Engineer: The target is FlbT, a probable flagellum biosynthesis repressor from Alphaproteobacteria. What is the site like?

Analyst: It is mostly helical, with hydrophobic patches bordered by charged side chains. Every structure and effect we discuss is computed, not measured.

Engineer: The target sequence is MKSTLRISLKSGERIFINGAVLRVDRKVALEFLNDVTFLLENHVLQPDQATTPLRQLYFIAQMMLINPEGREQSMAMFRKSIIMLLNCFQNEEILAELKRVDAMVSSGRAFDALKAIRSLYTVEDRILSSDEMSPATIEQIRKEIAPWR

The starting design, a 92-residue minibinder with four helices, is DLLDRFEKIAEKIAKVYEKLAKHIDPDIAASFFLFSLALALVALSIIDDDDDEESKKEKKKVKKKFMKLARKKNKKKISDEEIEEFEKLLDQ

Predicted starting complex, target first:
């Protein structure tokens, strides 16, 4: 049983613990004397890593923790993302887990939701490794991104 | 600059959605892709905490380009209500 966890924070770095947002003004070490859920700023999923549907759902949930001022926007995006994901998947296990994630976020348990979303990454990665592409769908997507330039 | 960062992320998103297209209805895929781009704009705004006037002007320019693209898509596959929803998401 590992009853303590020690982490280091750099000057100016933030840590997110149980709804509190803390910033340190110098390099410090923290020792947690019991189990806690926390998110270190330097381990936050970055925008260029949030490029798949479930990683995007993860990013939205993490925004609730790192940007509490924008919680209303984050919640709106989360609801939109959940609805779109529920319309995309037909696998009952995935659908059930997504509904659990939605319930966790709705009850203010964003940290728990992050863990649950991460558990679905393997399924997403298997889907993304599938080879059968519809040529019409591919062409439509290419047309949709072309005007962006 | 911000536009360059957004374009790089958008390219990654597009490549992922090309692979995912095997499993997504085209109408749903269009909405999902647009949502993903809107999220990327929000994400960059949160990570880029620079408040100077040049940064704010660039963010507004990129948002305008996104909204123009989103309204163009509305004529084909995305409802007016959905486009307004994206605009509200970006304005918070």
């Amino acid at each position: 049983m590992k009853s303590t966890l020690r982490i280091s924070l750099k000057s100016g770095e933030r840590i997110f613990i149980n709804g509190a947002v803390l910033r340190v003004d110098r390099k410090v070490a923290l020792e947690f004397l019991n189990d806690v859920t926390f998110l270190l700023e330097n381990h936050v999923l970055q925008p260029d890593q949030a490029t798949t549907p479930l990683r995007q759902l993860y990013f939205i949930a993490q925004m609730m923790l790192i940007n509490p001022e924008g919680r209303e926007q984050s919640m709106a995006m989360f609801r939109k993302s959940i609805i779109m994901l529920l319309n995309c998947f037909q696998n009952e296990e995935i659908l059930a887990e997504l509904k659990r994630v939605d319930a966790m976020v709705s009850s203010g348990r964003a940290f728990d939701a992050l863990k649950a979303i991460r558990s679905l990454y393997t399924v997403e990665d298997r889907i993304l490794s599938s080879d059968e592409m519809s040529p019409a769908t591919i062409e439509q997507i290419r047309k949709e991104i072309a005007p962006w330039r | 600059d911000l536009l360059d960062r957004f374009e790089k992320i958008a390219e990654k998103i597009a490549k992922v959605y090309e692979k995912l297209a095997k499993h997504i209805d085209p109408d749903i895929a269009a909405s999902f892709f647009l949502f993903s781009l809107a999220l990327a704009l929000v994400a960059l705004s949160i990570i880029d905490d620079d408040d100077d006037e040049e940064s704010k002007k660039e963010k507004k320019k990129v948002k305008k380009k996104f909204m123009k693209l989103a309204r163009k898509k509305n004529k084909k596959k995305i409802s007016d209500e959905e486009i307004e929803e994206f605009e509200k998401l970006l304005d918070q």

Each design alters the working design, meaning the best so far. Does changing binder Phe32 to Tyr and Phe33 to Ser compromise binding?

Analyst: Yes, severely, in the prediction. On helix 2, Tyr32 gains a hydrogen bond to target Ser81 but loses Cys88, while Ser33 gives up a faint contact with Glu144. A hydroxyl may suit this hydrophobic patch poorly, though neither change is isolated.

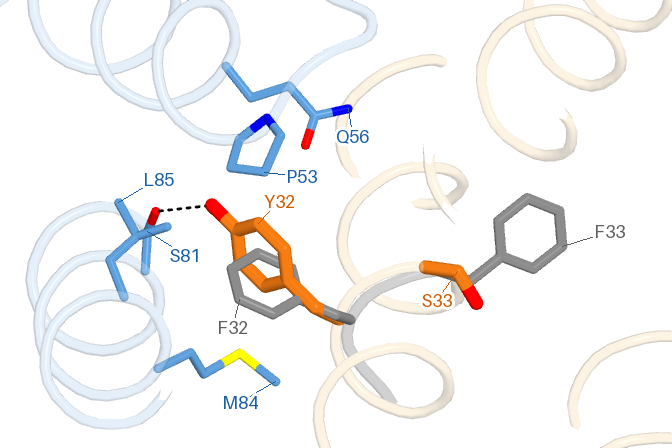
Phe32 to Tyr and Phe33 to Ser near target Ser81 and Met84, with the old binder overlaid on the new pose (old side chains gray, new orange, target blue). In every panel, a dashed line is a polar contact in that particular model; the text goes by what most predictions agree on, which may be fewer bonds.

Engineer: What do Phe6 to Tyr, Phe35 to Tyr, Leu89 to Phe and Gln92 to Asn do to binding?

Analyst: Nothing notable; predicted binding holds steady. Tyr6 keeps the ring contact with target Trp148, while the other three touch less of the target than before. We keep the starting design.

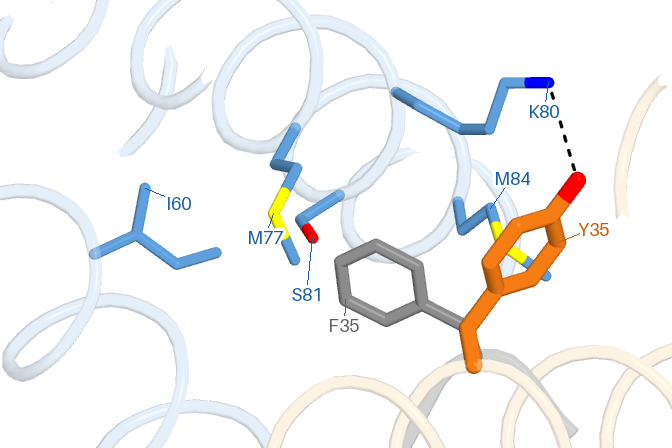
Phe35 to Tyr among target Ile60, Met77, Lys80, Ser81 and Met84.

Engineer: Is the variant with Ile24 to Val and Phe86 to Tyr worse at binding?

Analyst: No, it is predicted to be better, and becomes the working design. Val24, in a loop, still meets target Cys88, and Tyr86 still meets Lys80, so their contacts don't explain the gain. A new hydrogen bond from binder His23 to the target's Ser130 backbone may contribute.

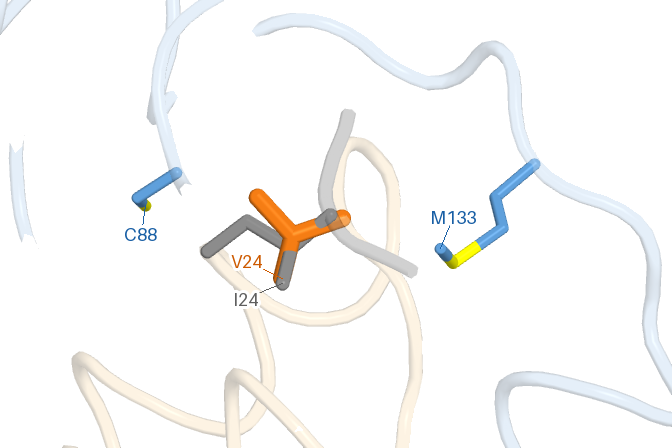
Ile24 to Val near target Cys88 and Met133.

Engineer: Can you tell me whether Phe35 to Tyr, Leu39 to Val and Ile47 to Ser damage the interface?

Analyst: No, they likely benefit predicted binding, and all three carry forward. Tyr35 now hydrogen-bonds to target Ser81 and the Met77 backbone, while its ring stays against Lys80 and Met84. The smaller Val39 and Ser47 keep their partners. Tyr35 lacked those bonds earlier, so its surroundings probably matter.

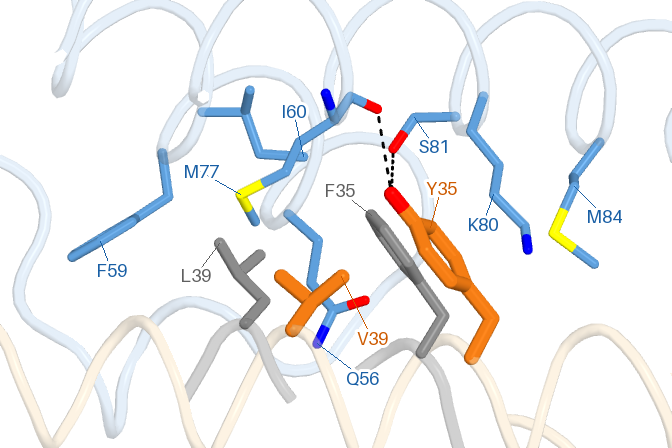
Phe35 to Tyr and Leu39 to Val near target Gln56, Ile60, Met77 and Ser81.

Engineer: Quick question: do Phe32 to Leu, Glu87 to Lys and Leu89 to Phe improve binding?

Analyst: No, predicted binding stays about the same, so we keep the working design. Leu32 loses target Pro53 but holds Met84, Leu85 and Cys88, suggesting that an aliphatic side chain can serve here. Phe89 adds Ala76 and Lys80, and position 87 stays off the interface.

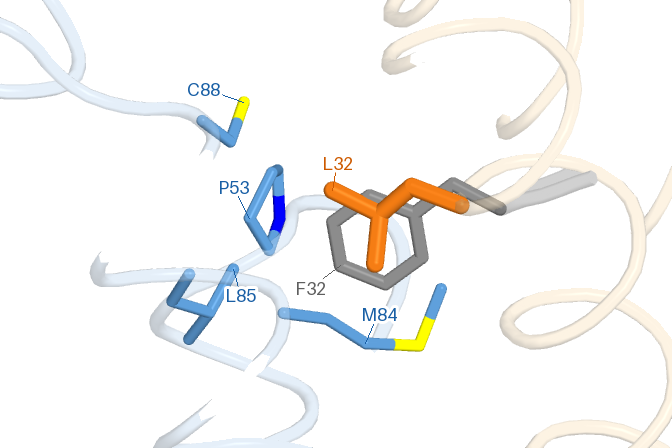
Phe32 to Leu beside target Pro53, Met84, Leu85 and Cys88.

Engineer: Is the variant with Ile28 to Leu and Leu89 to Phe a stronger binder?

Analyst: No, it is predicted to be weaker. Ile28 rests on target Cys88, whereas Leu28 only grazes Asn87, and binder Leu20 also loses Cys88. Phe89 keeps Met77 and adds Ser74. Looser packing around Cys88 may contribute.

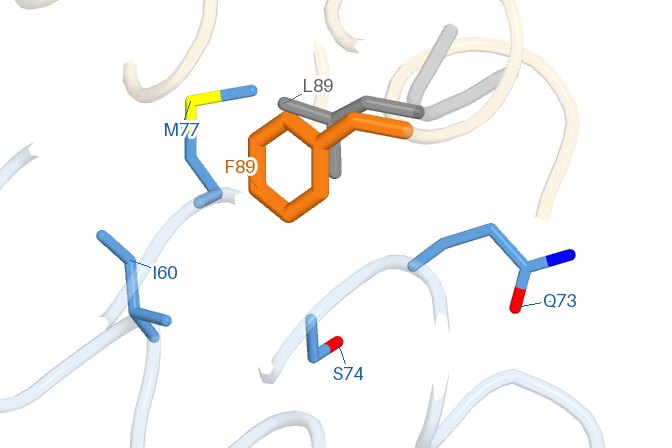
Leu89 to Phe near target Ser74 and Met77, with the old binder overlaid on the new pose.

Engineer: Do Ile9 to Leu, Ala38 to Leu, Leu89 to Phe and Gln92 to Asn compromise binding?

Analyst: No, they are a predicted improvement, and all four join the working design. At the binder's C-terminal end, Phe89 covers target Ala76 as well as Met77, and Asn92 hydrogen-bonds to Gln73. Leu9 keeps Asp48 but loses Pro47, and Leu38 has no steady partner. Phe89 and Asn92 appeared together before without benefit, so the credit belongs to the combination.

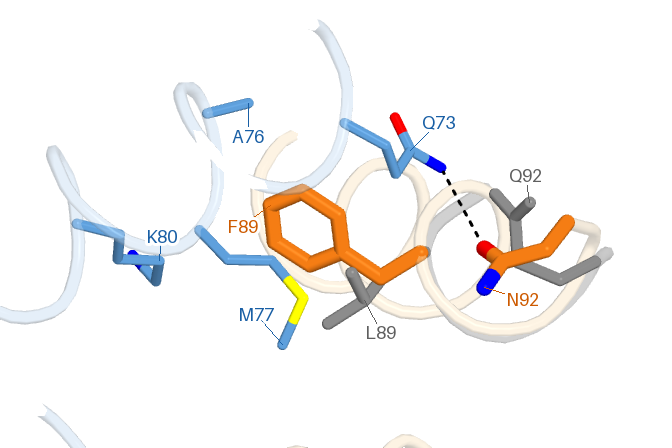
Leu89 to Phe and Gln92 to Asn near target Gln73, Ala76 and Met77.

Engineer: What do Ile28 to Leu, Lys65 to Ala and Phe66 to Ala do to binding?

Analyst: They weaken predicted binding. Lys65 and Phe66, on helix 3, both lie against target Trp148, and neither alanine maintains that contact. Uncovering the large ring plausibly hurts. Leu28 also only brushes Cys88.

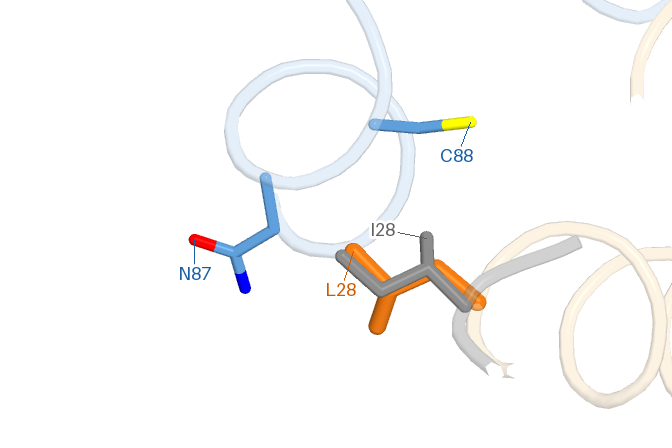
Ile28 to Leu beside target Asn87 and Cys88.

Engineer: Is the variant with Glu11 to Val, Lys19 to Met, Ala40 to Gln and Phe89 to Ile worse at binding?

Analyst: Yes, it is predicted to be worse. Val11 cannot form Glu11's salt bridge with target Arg149, and Ile89 leaves Ala76 and Met77. Met19 keeps Leu128, and Gln40 gains backbone hydrogen bonds to Pro47 and Ala50, but these apparently don't compensate.

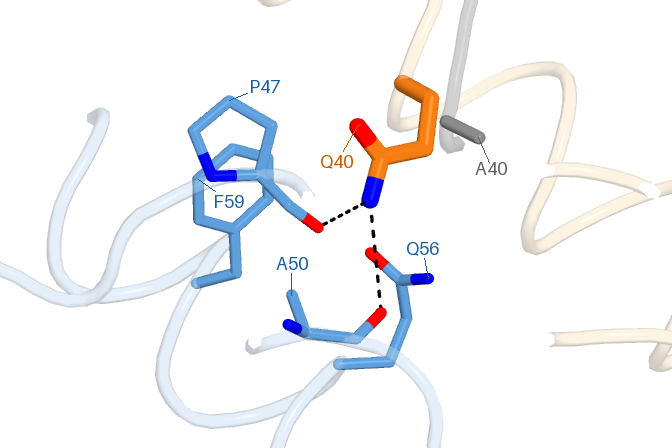
Ala40 to Gln near target Pro47, Ala50, Gln56 and Phe59.

Engineer: Can you tell me whether Ala21 to Val, Phe66 to Tyr and Lys73 to Asp damage the interface?

Analyst: Yes, predicted binding likely suffers greatly. Tyr66 loses target Trp148, and Val21 shifts from Thr137 to Ile141. Lys73 lightly touches Lys143 and Glu144, while Asp73 engages neither, perhaps repelled by the glutamate. Binder Tyr35 also loses its bond to Ser81.

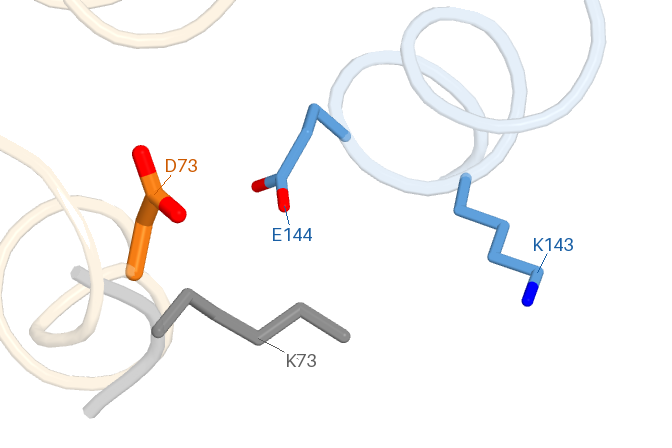
Lys73 to Asp near target Lys143 and Glu144.

Engineer: Do Ala10 to Ser, Asp27 to Pro, Ser36 to Gly and Lys73 to Met improve binding?

Analyst: No, it is predicted to bind far worse. Ser10 gains a hydrogen bond to target Trp148, Gly36 keeps the backbone bond to Gln56, and positions 27 and 73 have only faint contacts to lose. That explains little, though glycine may destabilize helix 2, and Met73 removes a positive charge near Glu144.

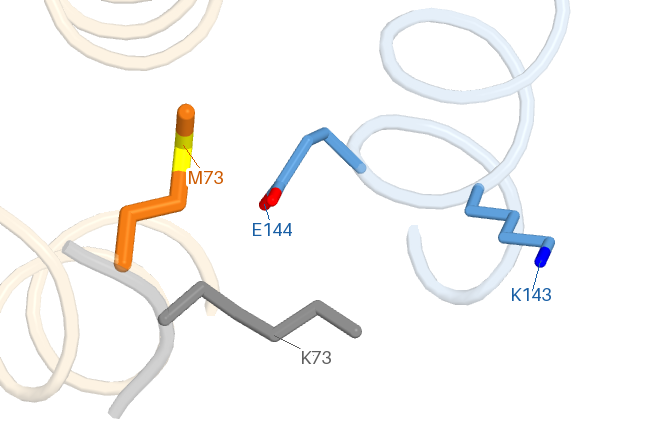
Lys73 to Met near target Lys143 and Glu144.

Engineer: Is the variant with Leu9 to Lys, Leu37 to Met and Ala43 to Val a stronger binder?

Analyst: No, it is predicted to be much weaker. Lys9 trades target Asp48 for Thr51 and a bond to the Pro47 backbone, Met37 reaches Trp148, and Val43 keeps Pro47 and Phe59. The contacts don't account for the drop; crowding by valine or a partly buried lysine might.

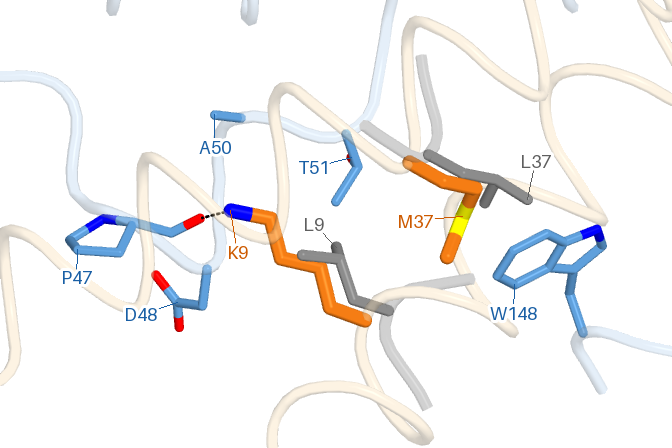
Leu9 to Lys and Leu37 to Met near target Pro47, Asp48, Thr51 and Trp148.

Engineer: Do Phe6 to Tyr, Ala40 to Gly, Phe66 to Ala and Glu81 to Ala compromise binding?

Analyst: Yes, predicted binding falls. Positions 6 and 66 both lose target Trp148, while contacts at 40 and 81 hardly change. Tyr6 was tolerated earlier, so I suspect the missing Phe66 ring more.

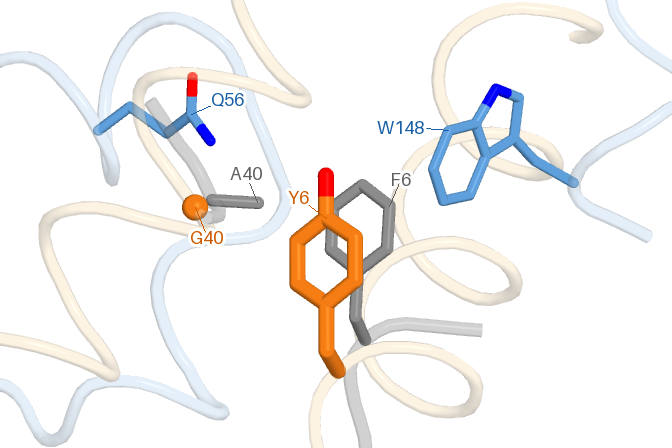
Phe6 to Tyr and Ala40 to Gly with target Gln56 and Trp148.

Engineer: What do Phe6 to Lys, Lys19 to Met and Phe66 to Tyr do to binding?

Analyst: They weaken predicted binding sharply, and the placement is too uncertain to read new contacts. Lys19 normally lies on target Leu128, and both phenylalanines on Trp148. Making that ring's neighbors charged or more polar is a plausible cause.

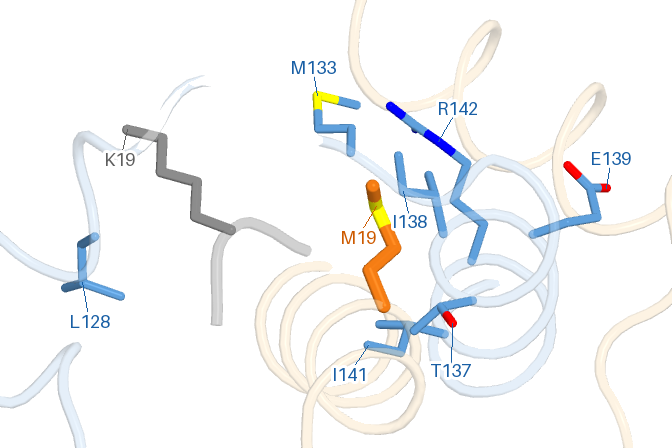
Lys19 to Met near target Leu128 and Met133, with the variant overlaid on the earlier design's pose.

Engineer: Is the variant with Ser36 to Gln and Leu44 to Asp worse at binding?

Analyst: Yes, far worse in the prediction. Gln36 replaces the backbone hydrogen bond to target Gln56 with packing, and bonds to the Ala50 backbone. Asp44 loses a light touch on Pro47. Extra bulk and a charge in this largely hydrophobic stretch may disturb helix 2, where Phe32 loses target Cys88.

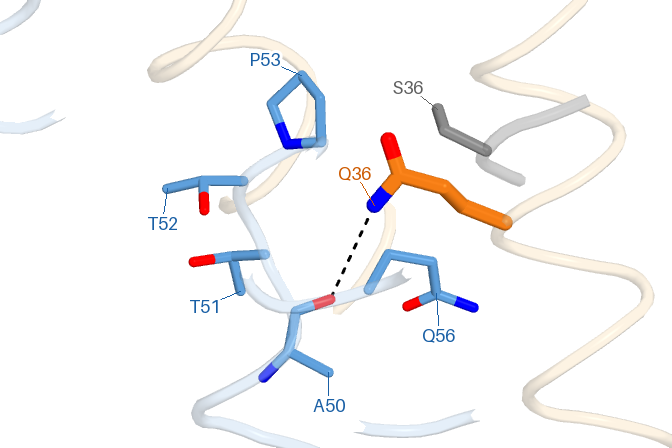
Ser36 to Gln near target Ala50, Pro53 and Gln56.

Engineer: Can you tell me whether Glu11 to Tyr, Tyr35 to Thr, Ser36 to Thr and Phe89 to Ala damage the interface?

Analyst: Yes, predicted binding likely suffers badly, and no reliable arrangement emerges. The changes remove the acid paired with target Arg149 and both rings beside Met77, and add a branch next to Gln56. Any of these could contribute.

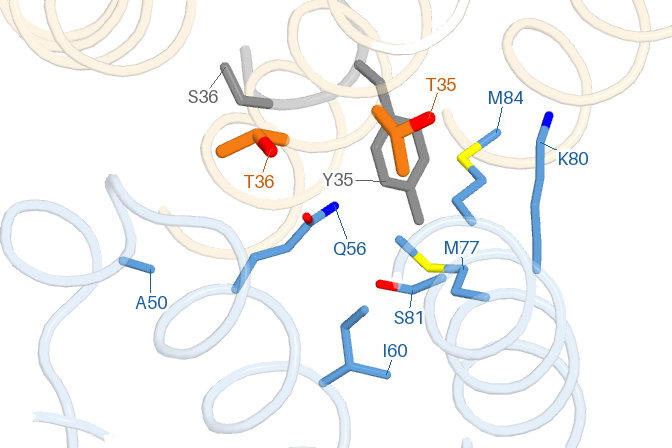
Tyr35 to Thr and Ser36 to Thr near target Gln56, Met77, Ser81 and Met84.

Engineer: Do Phe6 to Tyr, Ile28 to Leu and Phe33 to Tyr improve binding?

Analyst: No, predicted binding stays about the same, and the working design stands. Tyr6 keeps target Trp148. Tyr33 loses Glu144 but stays on Ile145 and bonds to its backbone. Leu28 again leaves Cys88, so that loss is either tolerable or offset here.

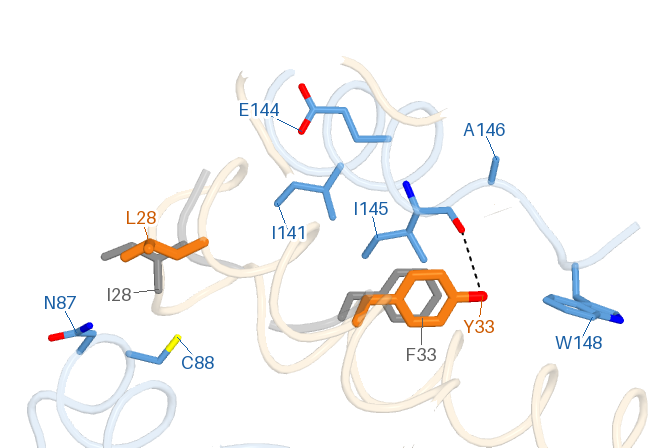
Phe33 to Tyr and Ile28 to Leu near target Asn87, Cys88, Glu144 and Ile145.

Engineer: Which design is best overall?

Analyst: The one carrying Leu9, Val24, Tyr35, Leu38, Val39, Ser47, Tyr86, Phe89 and Asn92. It is predicted to bind far better than the start, with a confidently modelled interface.

Its sequence is DLLDRFEKLAEKIAKVYEKLAKHVDPDIAASFFLYSLLVALVALSISDDDDDEESKKEKKKVKKKFMKLARKKNKKKISDEEIEEYEKFLDN

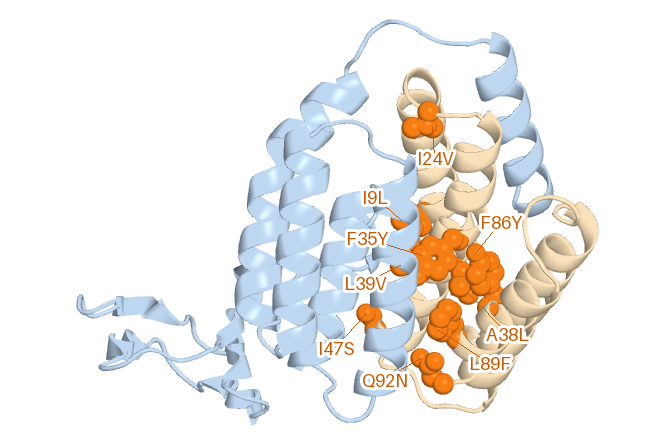
The final complex, with the target pale blue, the binder pale orange and side chains that differ from the start as orange spheres.

Engineer: What does this target want from a binder?

Analyst: The predictions favor a largely hydrophobic helix 2 at the center. That means Phe or Leu at 32 against target Met84, Leu85 and Cys88, Tyr35 bonding to Ser81 and the Met77 backbone, and compact Ser36, Val39 and Ala43 along Gln56, Ile60 and Phe59. Target Trp148 appears to want rings around it, Phe at 66 and Phe or Tyr at 6. At the edges, the best design sets Phe89 on Ala76 and Met77, Asn92 on Gln73, and glutamates at 11, 18, 82 and 85 against the target's basic residues.

Every design replacing binder Ser36, Phe66, Lys73 or Glu11 is predicted to bind worse, as are those putting Lys at 6 or 9 or Asp at 44. These changes all come in groups, so individual blame is uncertain. Still, the predictions favor avoiding them, and avoiding hydrogen bonds gained at the expense of hydrophobic packing.